The target is a LexA repressor DNA-binding domain-containing protein from a Deltaproteobacteria bacterium.

Target sequence: MKGSESTELKVLPPLTKRQAECLTYLFDYFSERRYYPTQREITRQMNLKTNSAATFLEPLYRKGYLKKEPGRSRNINLTTSALEKLRLMGKIKKG

Starting nanobody binder, numbered sequentially: QVQLVESGGGLVRPGGSLRLSCAASGSISIFYIMGWYRQAPGKQRELVARIKVDGSIKYADSVKGRFTISRDNAKNAVYLQMNSLKPEDTAVYYCNALDVNYGIKSYWGQGTQVTVSS

Modelled complex:
């Protein structure tokens, strides 16, 4: 089943370079602020066009890197598999 | 379940010192980031200092040179030495820990009051 968050701890579908940059931004932002950026902030981080946070968020949801989490700010959270991808990319030191 | 237990707050005169401590309890992995945030009346909560598992540190500009953060990974504890305290440091100080081992989860302590006053 695709189009929803994945519970697998294994390999998810690959990200484009830009999608991986967005995932990294979400992680770094949350690690600093303890909440996720607004769609406007994501749009500005990824480019200046007014139409575009969904362009990056939709594939991240579909591929299992993000999940919707009611009651959390912006209704967004990284999945456990996203954290593993970030570790493989060297963005999180292993503990 | 993880609980953060803070200590070391209190009333102190300007120029004085306090040391805040925060220890985690419960079954836990080593936290990726531990840190201190503060909130003064009528203001938003702000980062004071945080320290990552690899030892990297960030301070708010307003506390650099006066505050020192450290952590003890074996105890899952974080500390804040606060020197040269000023009235504008008055706030509730909150311990925070970020776990990334089994999902991304942030934990907050209950807060401890620091009051710097004549």
């Amino acid at each position: 089943m695709k189009g929803s968050e994945s519970t697998e701890l294994k390999v998810l579908p690959p990200l484009t370079k830009r999608q991986a940059e967005c995932l990294t931004y979400l992680f770094d932002y949350f690690s600093e602020r303890r909440y996720y950026p607004t769609q406007r902030e994501i749009t500005r981080q990824m480019n200046l066009k007014t139409n575009s946070a969904a362009t990056f968020l939709e594939p991240l949801y579909r591929k299992g890197y993000l999940k919707k989490e009611p009651g959390r700010s912006r209704n967004i959270n990284l999945t456990t598999s996203a954290l593993e991808k970030l570790r493989l990319m060297g963005k999180i030191k292993k503990g | 379940q993880v609980q953060l237990v803070e200590s070391g707050g209190g009333l102190v005169r300007p120029g004085g010192s306090l040391r805040l401590s925060c220890a985690a309890s419960g079954s836990i992995s080593i936290f990726y980031i531990m840190g201190w945030y503060r909130q003064a009346p009528g203001k938003q909560r702000e980062l004071v200092a945080r320290i990552k598992v690899d030892g990297s540190i960030k301070y708010a500009d307003s506390v650099k040179g006066r505050f020192t953060i450290s952590r003890d990974n074996a105890k899952n504890a974080v500390y804040l030495q606060m020197n040269s305290l000023k009235p504008e440091d008055t706030a509730v100080y909150y311990c925070n820990a970020l776990d990334v081992n089994y999902g991304i989860k942030s934990y907050w302590g209950q807060g401890t009051q620091v009051t710097v006053s004549s």

All structures and binding effects described here are computational predictions, not measurements.

Design 1 introduces Leu98→Pro, Val100→Asp and Ser106→His into the starting binder's CDR3. Leu98 contacts target Phe30, Ser31 and Arg34; Val100 contacts target Phe27 and hydrogen-bonds through its backbone to Arg87; Ser106 hydrogen-bonds to target Arg34. The predicted call is much worse, so the starting binder remains the parent. No reliable complex emerges; proline may distort the loop, and aspartate may suit the aromatic surface poorly.

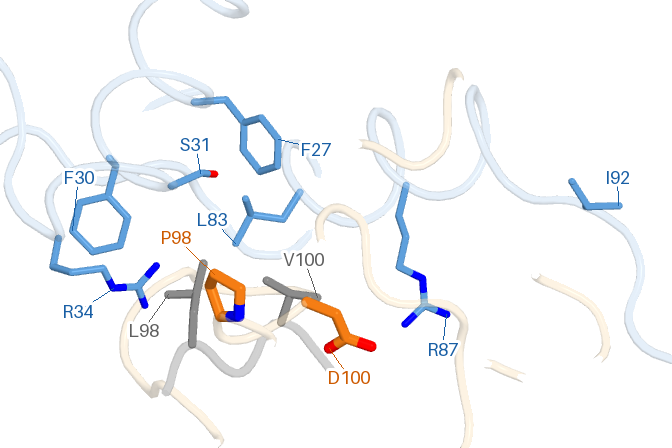
Val100→Asp and Leu98→Pro near target Phe27, Phe30, Arg34 and Arg87, with old side chains gray, new ones orange and target residues blue. Each close-up shows one of several predicted models, with close polar atoms joined by dashes; the text follows the consensus of the predictions, so the two can differ.

Design 2 carries Ile104→Phe, where isoleucine touches target Phe27, Phe30 and Leu78. This CDR3 mutation is predicted to strengthen binding and is carried forward. Phenylalanine also reaches target Tyr36 and Leu83, probably covering the hydrophobic patch more fully. Binder Asn101 gains a hydrogen bond to target Arg87, while binder Tyr37 loses one to the target's Glu32 backbone.

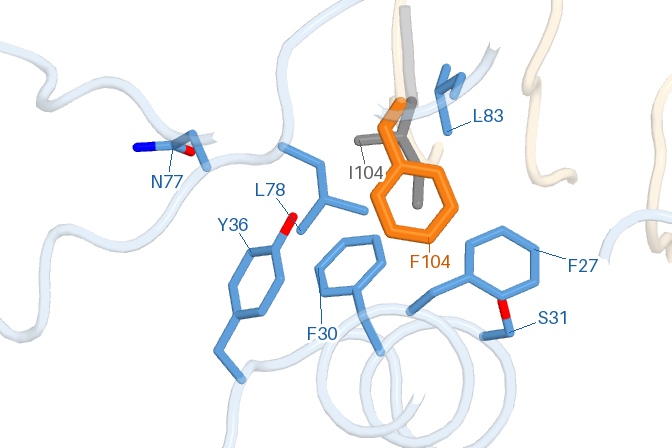
Ile104→Phe with target Phe27, Phe30, Tyr36, Leu78 and Leu83.

Design 3 combines Tyr32→Pro, Asp54→Pro and Leu98→Ile. Tyr32 rests against target Phe27 and Ile92, Asp54 grazes target Lys93 to Gly95, and Leu98 meets target Phe30, Ser31 and Arg34. Given these mutations, predicted binding drops sharply. The binder cannot be placed reliably, perhaps because prolines constrain CDR1 and CDR2.

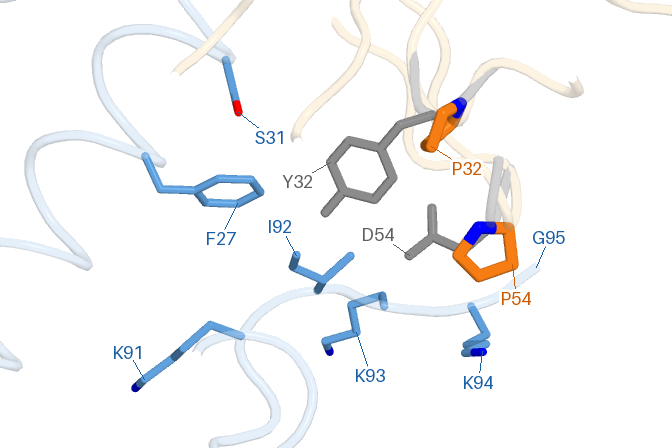
Asp54→Pro and Tyr32→Pro, laid onto the parent's pose, near target Phe27, Ile92 and Lys93.

Design 4 carries Asn96→Ile, Asn101→Leu and Phe104→Tyr. The asparagines hydrogen-bond to target Arg34 and Arg87, respectively, and Phe104 occupies the hydrophobic patch. If these are introduced, the expected verdict is severe impairment. The pose becomes uncertain, plausibly because aliphatic side chains cannot replace those bonds and a hydroxyl enters nonpolar surroundings.

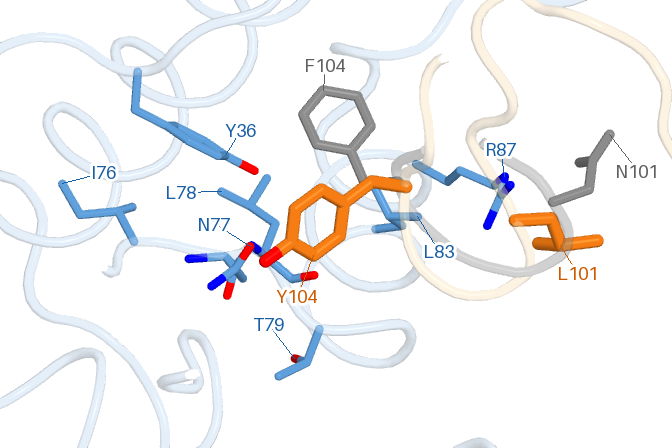
Phe104→Tyr and Asn101→Leu, laid onto the parent's pose, near target Tyr36, Leu78, Leu83 and Arg87.

Design 5 carries Ser106→Asp, at a serine now only brushing target Arg34. The computed call is no appreciable difference, and the parent stands. Aspartate forms a salt bridge with target Arg34, and binder Tyr32 meets target Ser31. Losses probably offset this: binder Lys58, Leu98 and Val100 release target Glu32, Phe30 and Arg87, respectively.

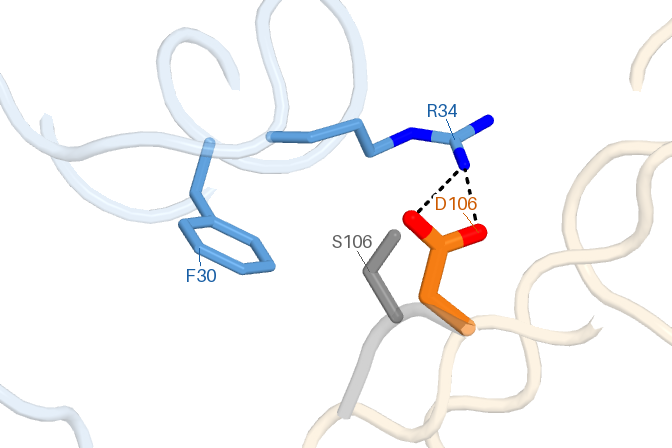
Ser106→Asp with target Phe30 and Arg34.

Design 6 carries Val100→Leu, where the valine backbone hydrogen-bonds to target Arg87. This CDR3 mutation is predicted to weaken binding and is not retained. Leucine reaches target Leu83 and Ile92, but binder positions 100 and 101 both lose their bonds to target Arg87. In this parent, the larger side chain may displace the loop.

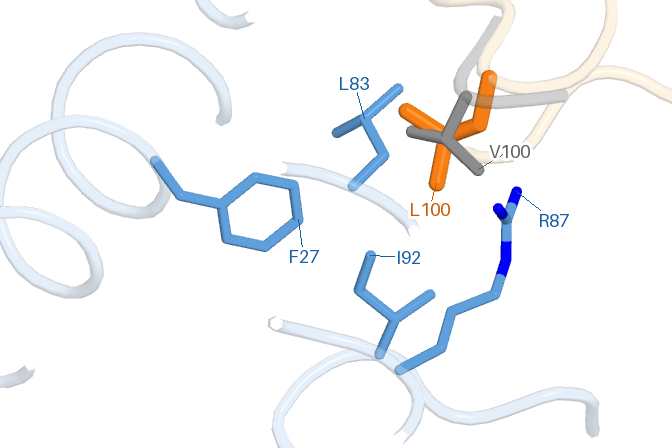
Val100→Leu with target Phe27, Leu83, Arg87 and Ile92.

Design 7 combines Val53→Leu, Asn96→Ala and Gly103→Thr. Val53 touches target Gly95, Asn96 hydrogen-bonds to target Arg34, and Gly103 skims target Leu83. With these mutations, modelled binding falls steeply. No dependable pose results; losing the asparagine's amide or the glycine's flexibility could contribute.

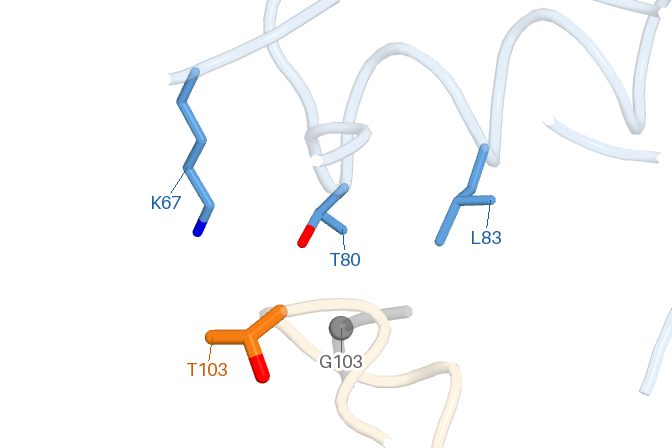
Gly103→Thr with target Lys67, Thr80 and Leu83.

Design 8 carries Ile33→Ser, Lys52→Arg and Lys58→Arg. Ile33 touches target Ser31, Lys52 has no stable partner, and Lys58 pairs with target Glu32. The predicted verdict is improvement, making this the parent. Ser33 hydrogen-bonds to target Arg34, and both arginines form salt bridges with target Glu32. Binder Tyr32 and Tyr37 gain hydrogen bonds to the target backbone at Lys93 and Glu32, respectively. The richer polar network probably helps, although no mutation is isolated.

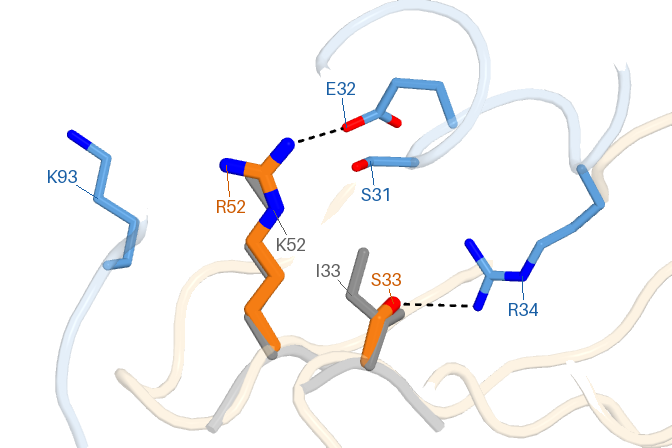
Ile33→Ser and Lys52→Arg with target Ser31, Glu32, Arg34 and Lys93.

Design 9 combines Met34→Thr, Val53→Asn and Leu98→Ser. Met34 grazes target Arg34, Val53 touches target Gly95, and Leu98 covers target Phe30, Ser31 and Arg34. The predicted call is much worse. The complex is poorly defined, possibly because polar side chains strip away nonpolar packing.

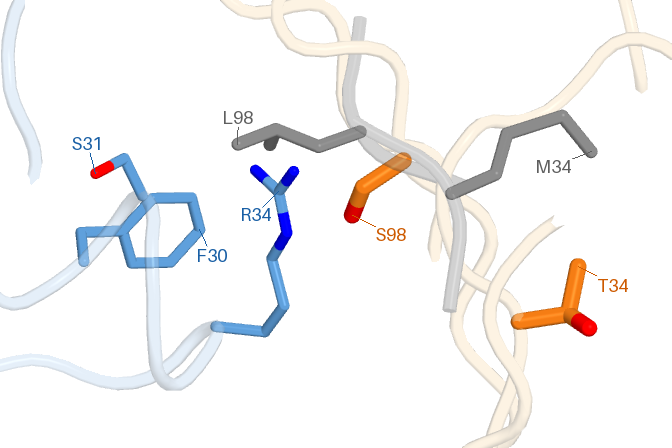
Leu98→Ser and Met34→Thr with target Phe30, Ser31 and Arg34.

Design 10 carries Arg50→Tyr, Asn101→Gln and Ser106→Glu. Arg50 pairs with target Glu32, Asn101 now only brushes target Arg87, and Ser106 skims target Phe30 and Arg34. These CDR mutations are predicted to weaken binding greatly. Glu106 pairs with target Arg72, and Gln101 stays peripheral. Tyr50 touches target Glu32 without a salt bridge, and binder Arg52 loses its own, suggesting that weaker charge pairing there outweighs the gain.

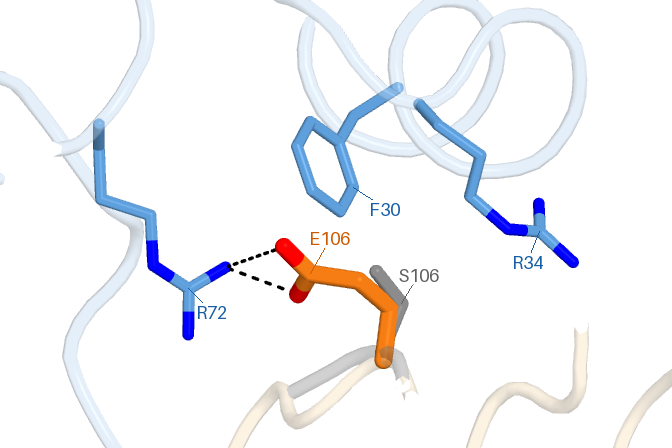
Ser106→Glu with target Phe30, Arg34 and Arg72.

Design 11 combines Arg50→Met, Asn96→Trp and Gly103→Ile. Arg50 pairs with target Glu32, Asn96 bonds to target Arg34, and Gly103 grazes target Thr80 and Leu83. Given these mutations, expected binding drops sharply. No convincing arrangement appears, consistent with lost polar contacts and added bulk.

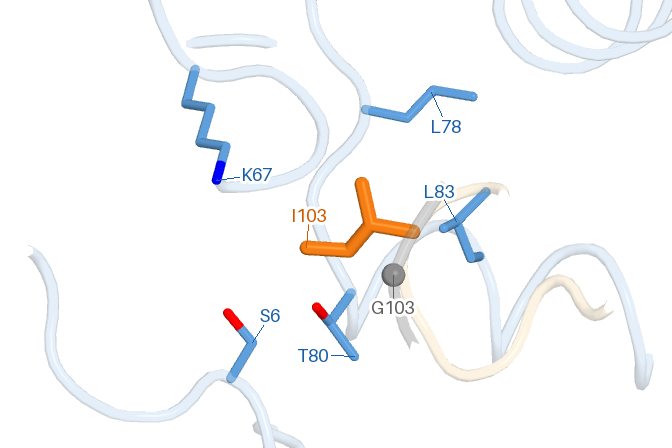
Gly103→Ile with target Leu78, Thr80 and Leu83.

Design 12 carries Asp54→Thr, Arg58→Met and Ser106→Asn. Asp54 lies against target Lys93, Arg58 pairs with target Glu32, and Ser106 skims target Phe30 and Arg34. If these are introduced, the computed verdict is severe impairment. Placement is unreliable, perhaps because CDR2 loses charges that complement the target.

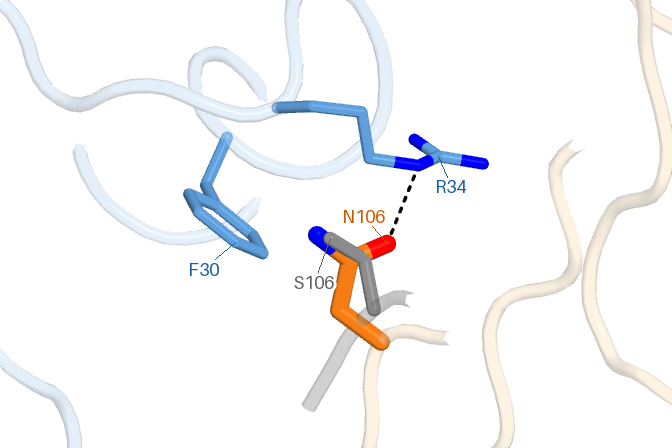
Ser106→Asn with target Phe30 and Arg34.

Design 13 combines Ser33→Asp, Asp54→Val and Leu98→Phe. Ser33 bonds to target Arg34, Asp54 touches target Lys93, and Leu98 meets target Phe30, Ser31 and Arg34. The predicted call is much worse. Without a trustworthy pose the cause is unclear, though phenylalanine may not fit the leucine's space.

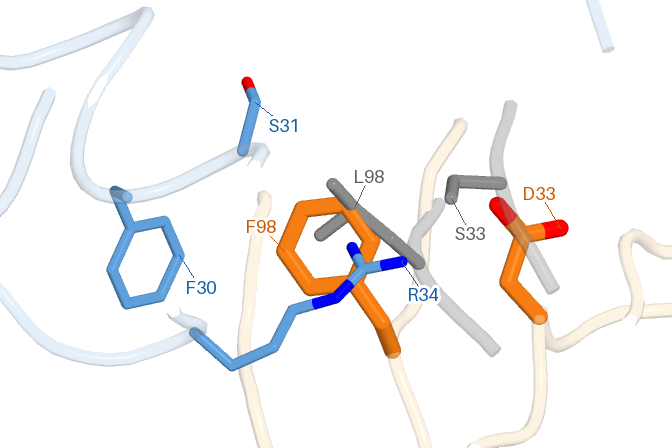
Leu98→Phe and Ser33→Asp with target Phe30, Ser31 and Arg34.

Design 14 carries Val53→Asp, Leu98→Glu and Phe104→Leu. The old residues contact target Gly95, the Phe30–Arg34 stretch and the hydrophobic patch, respectively. These CDR mutations are predicted to weaken binding greatly. No credible complex forms; burying carboxylates in place of nonpolar side chains may be costly.

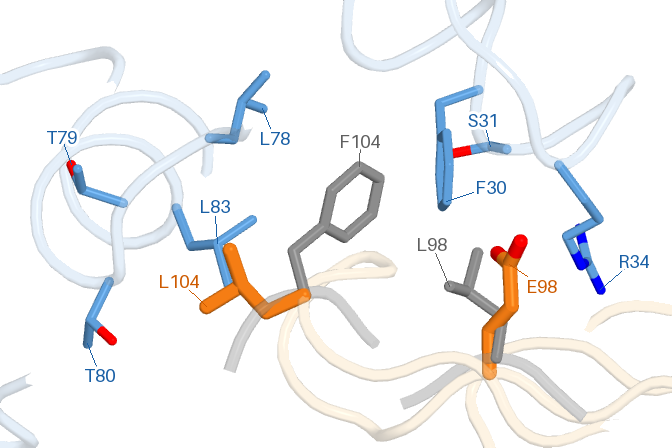
Phe104→Leu and Leu98→Glu, laid onto the parent's pose, near target Phe30, Arg34, Leu78 and Leu83.

Design 15 carries Asp54→Asn, at the CDR2 residue against target Lys93. Given this mutation, predicted binding drops, and the parent is kept. Asparagine only brushes target Lys93 to Gly95, and binder Tyr32 loses its packing and hydrogen bond with target Lys93. The negative charge probably helps hold this lysine-rich tail.

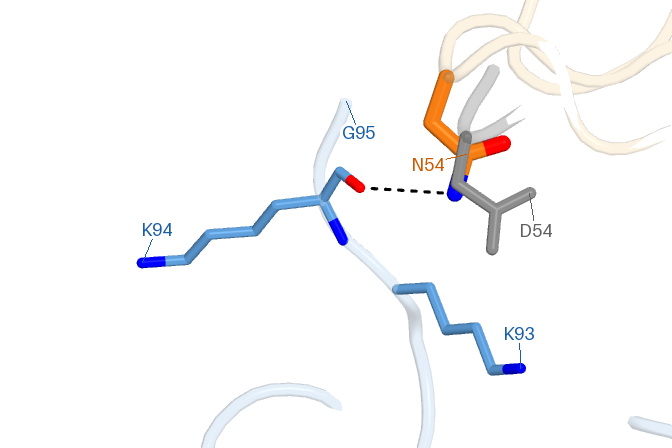
Asp54→Asn with target Lys93, Lys94 and Gly95.

Design 16 combines Met34→Leu, Val100→Leu and Phe104→Val. Met34 grazes target Arg34, the Val100 backbone bonds to target Arg87, and Phe104 occupies the hydrophobic patch. The predicted verdict is improvement, and this becomes the parent. Leu100 contacts target Phe27, Leu83 and Ile92 while keeping the Arg87 bond. Val104 touches target Phe30, Leu78 and Leu83, and its backbone bonds to target Asn77. Leu34 remains marginal. Binder Tyr37 and Gln44 meet target Arg33 and Tyr35, respectively; binder Arg52 shifts from target Glu32 to Lys93, and binder Leu98 leaves target Phe30. Since Val100→Leu alone was unfavorable beside Phe104, the smaller valine may make room for it, though other differences could matter.

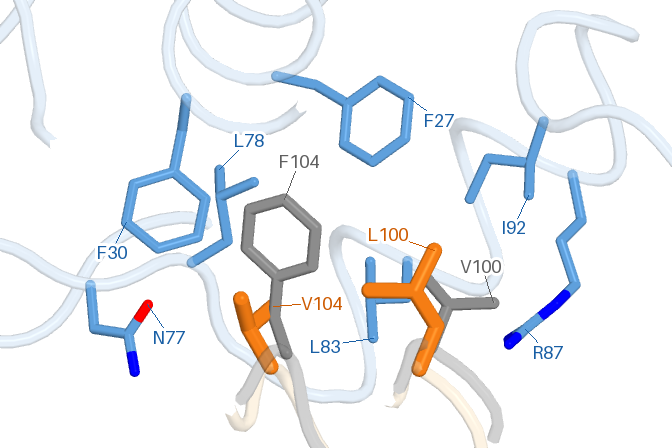
Phe104→Val and Val100→Leu with target Phe27, Phe30, Asn77, Leu78, Leu83, Arg87 and Ile92.

Design 17 carries Arg52→Gly, Val53→Phe and Leu98→Asp. Arg52 touches target Lys93, Val53 target Lys94 and Gly95, and Leu98 target Ser31 and Arg34. The computed call is much worse. The pose is unresolved, possibly reflecting reshaped packing against the tail and a buried charge.

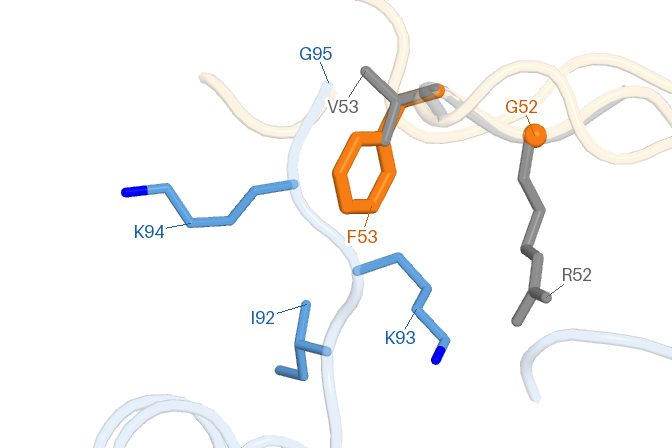
Val53→Phe and Arg52→Gly, laid onto the parent's pose, near target Ile92 to Gly95.

Design 18 restores starting residues through Ser33→Ile, Arg52→Lys and Val104→Ile. Ser33 bonds to target Arg34, Arg52 touches target Lys93, and Val104 sits in the hydrophobic patch, bonded to target Asn77. These CDR mutations are predicted to weaken binding greatly. Ile33 merely touches target Ser31, Lys52 finds no stable partner, and Ile104 retains only target Leu78 and Leu83. The lost hydrogen bonds and packing probably act together.

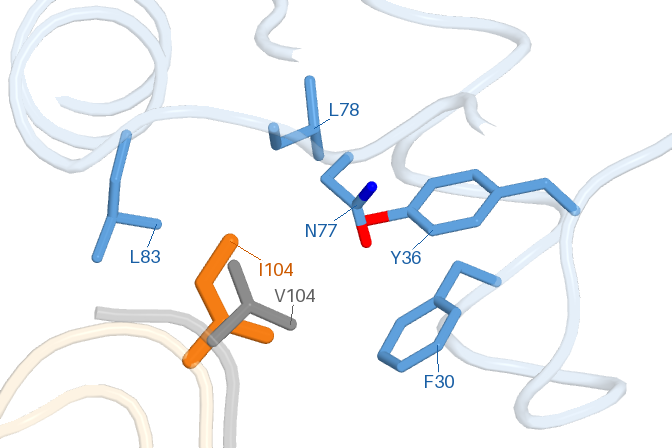
Val104→Ile with target Phe30, Asn77, Leu78 and Leu83.

Design 19 combines Ser33→Trp, Arg52→Asp and Asn96→Asp. Ser33 and Asn96 hydrogen-bond to target Arg34, and Arg52 touches target Lys93. Given these mutations, modelled binding falls steeply. No reliable complex emerges; tryptophan may crowd target Arg34, and Asp52 may repel target Glu32.

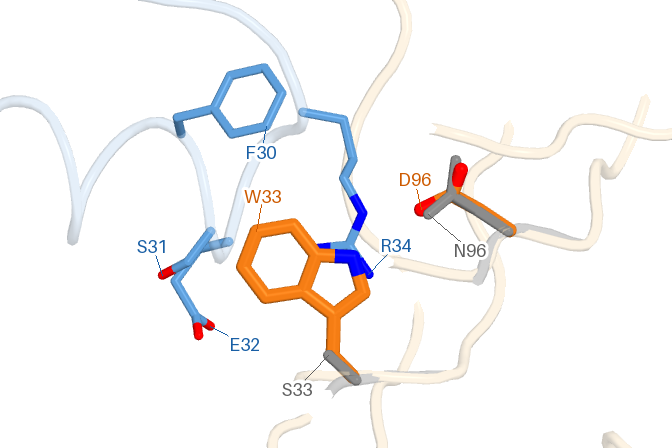
Ser33→Trp and Asn96→Asp, laid onto the parent's pose, near target Ser31, Glu32 and Arg34.

Design 16 is the best overall, with a confidently modelled interface and much better predicted binding than the start. It carries Ile33→Ser, Met34→Leu, Lys52→Arg, Lys58→Arg, Val100→Leu and Ile104→Val.

Final sequence: QVQLVESGGGLVRPGGSLRLSCAASGSISIFYSLGWYRQAPGKQRELVARIRVDGSIRYADSVKGRFTISRDNAKNAVYLQMNSLKPEDTAVYYCNALDLNYGVKSYWGQGTQVTVSS

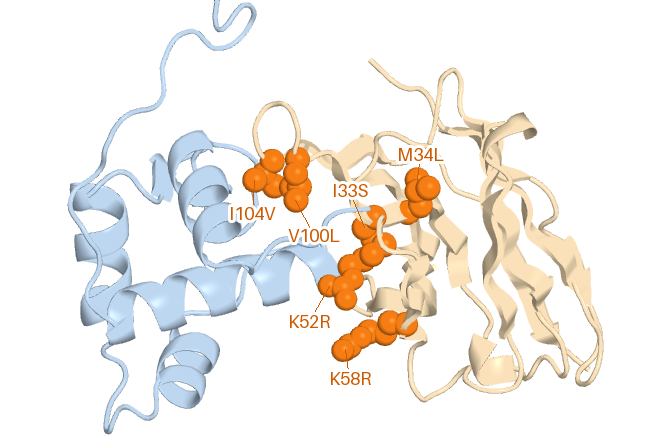
The final complex, with the target pale blue, the binder pale orange and side chains differing from the start as orange spheres.

The predictions favor hydrophobic CDR3 side chains against target Phe27, Phe30, Leu78, Leu83 and Ile92, apparently sized jointly: binder Leu100 with Val104, preserving backbone bonds to target Arg87 and Asn77. Around target Arg34, they favor small polar partners, binder Ser33 and Asn96, alongside Leu98 and framework Tyr37 and Trp108. Target Glu32 is matched by positive charge from binder Arg50 and Arg58, and the target's lysine-rich tail by binder Tyr32, Arg52, Val53 and an acidic Asp54.

The predictions disfavor neutralizing binder Asp54 or placing Leu100 beside Phe104, and acids at binder position 106 bring no evident gain. Every design that introduces proline, removes the charge at 50 or 58, or replaces Asn96 or Leu98 fares much worse, although always with other mutations present, so individual costs remain uncertain.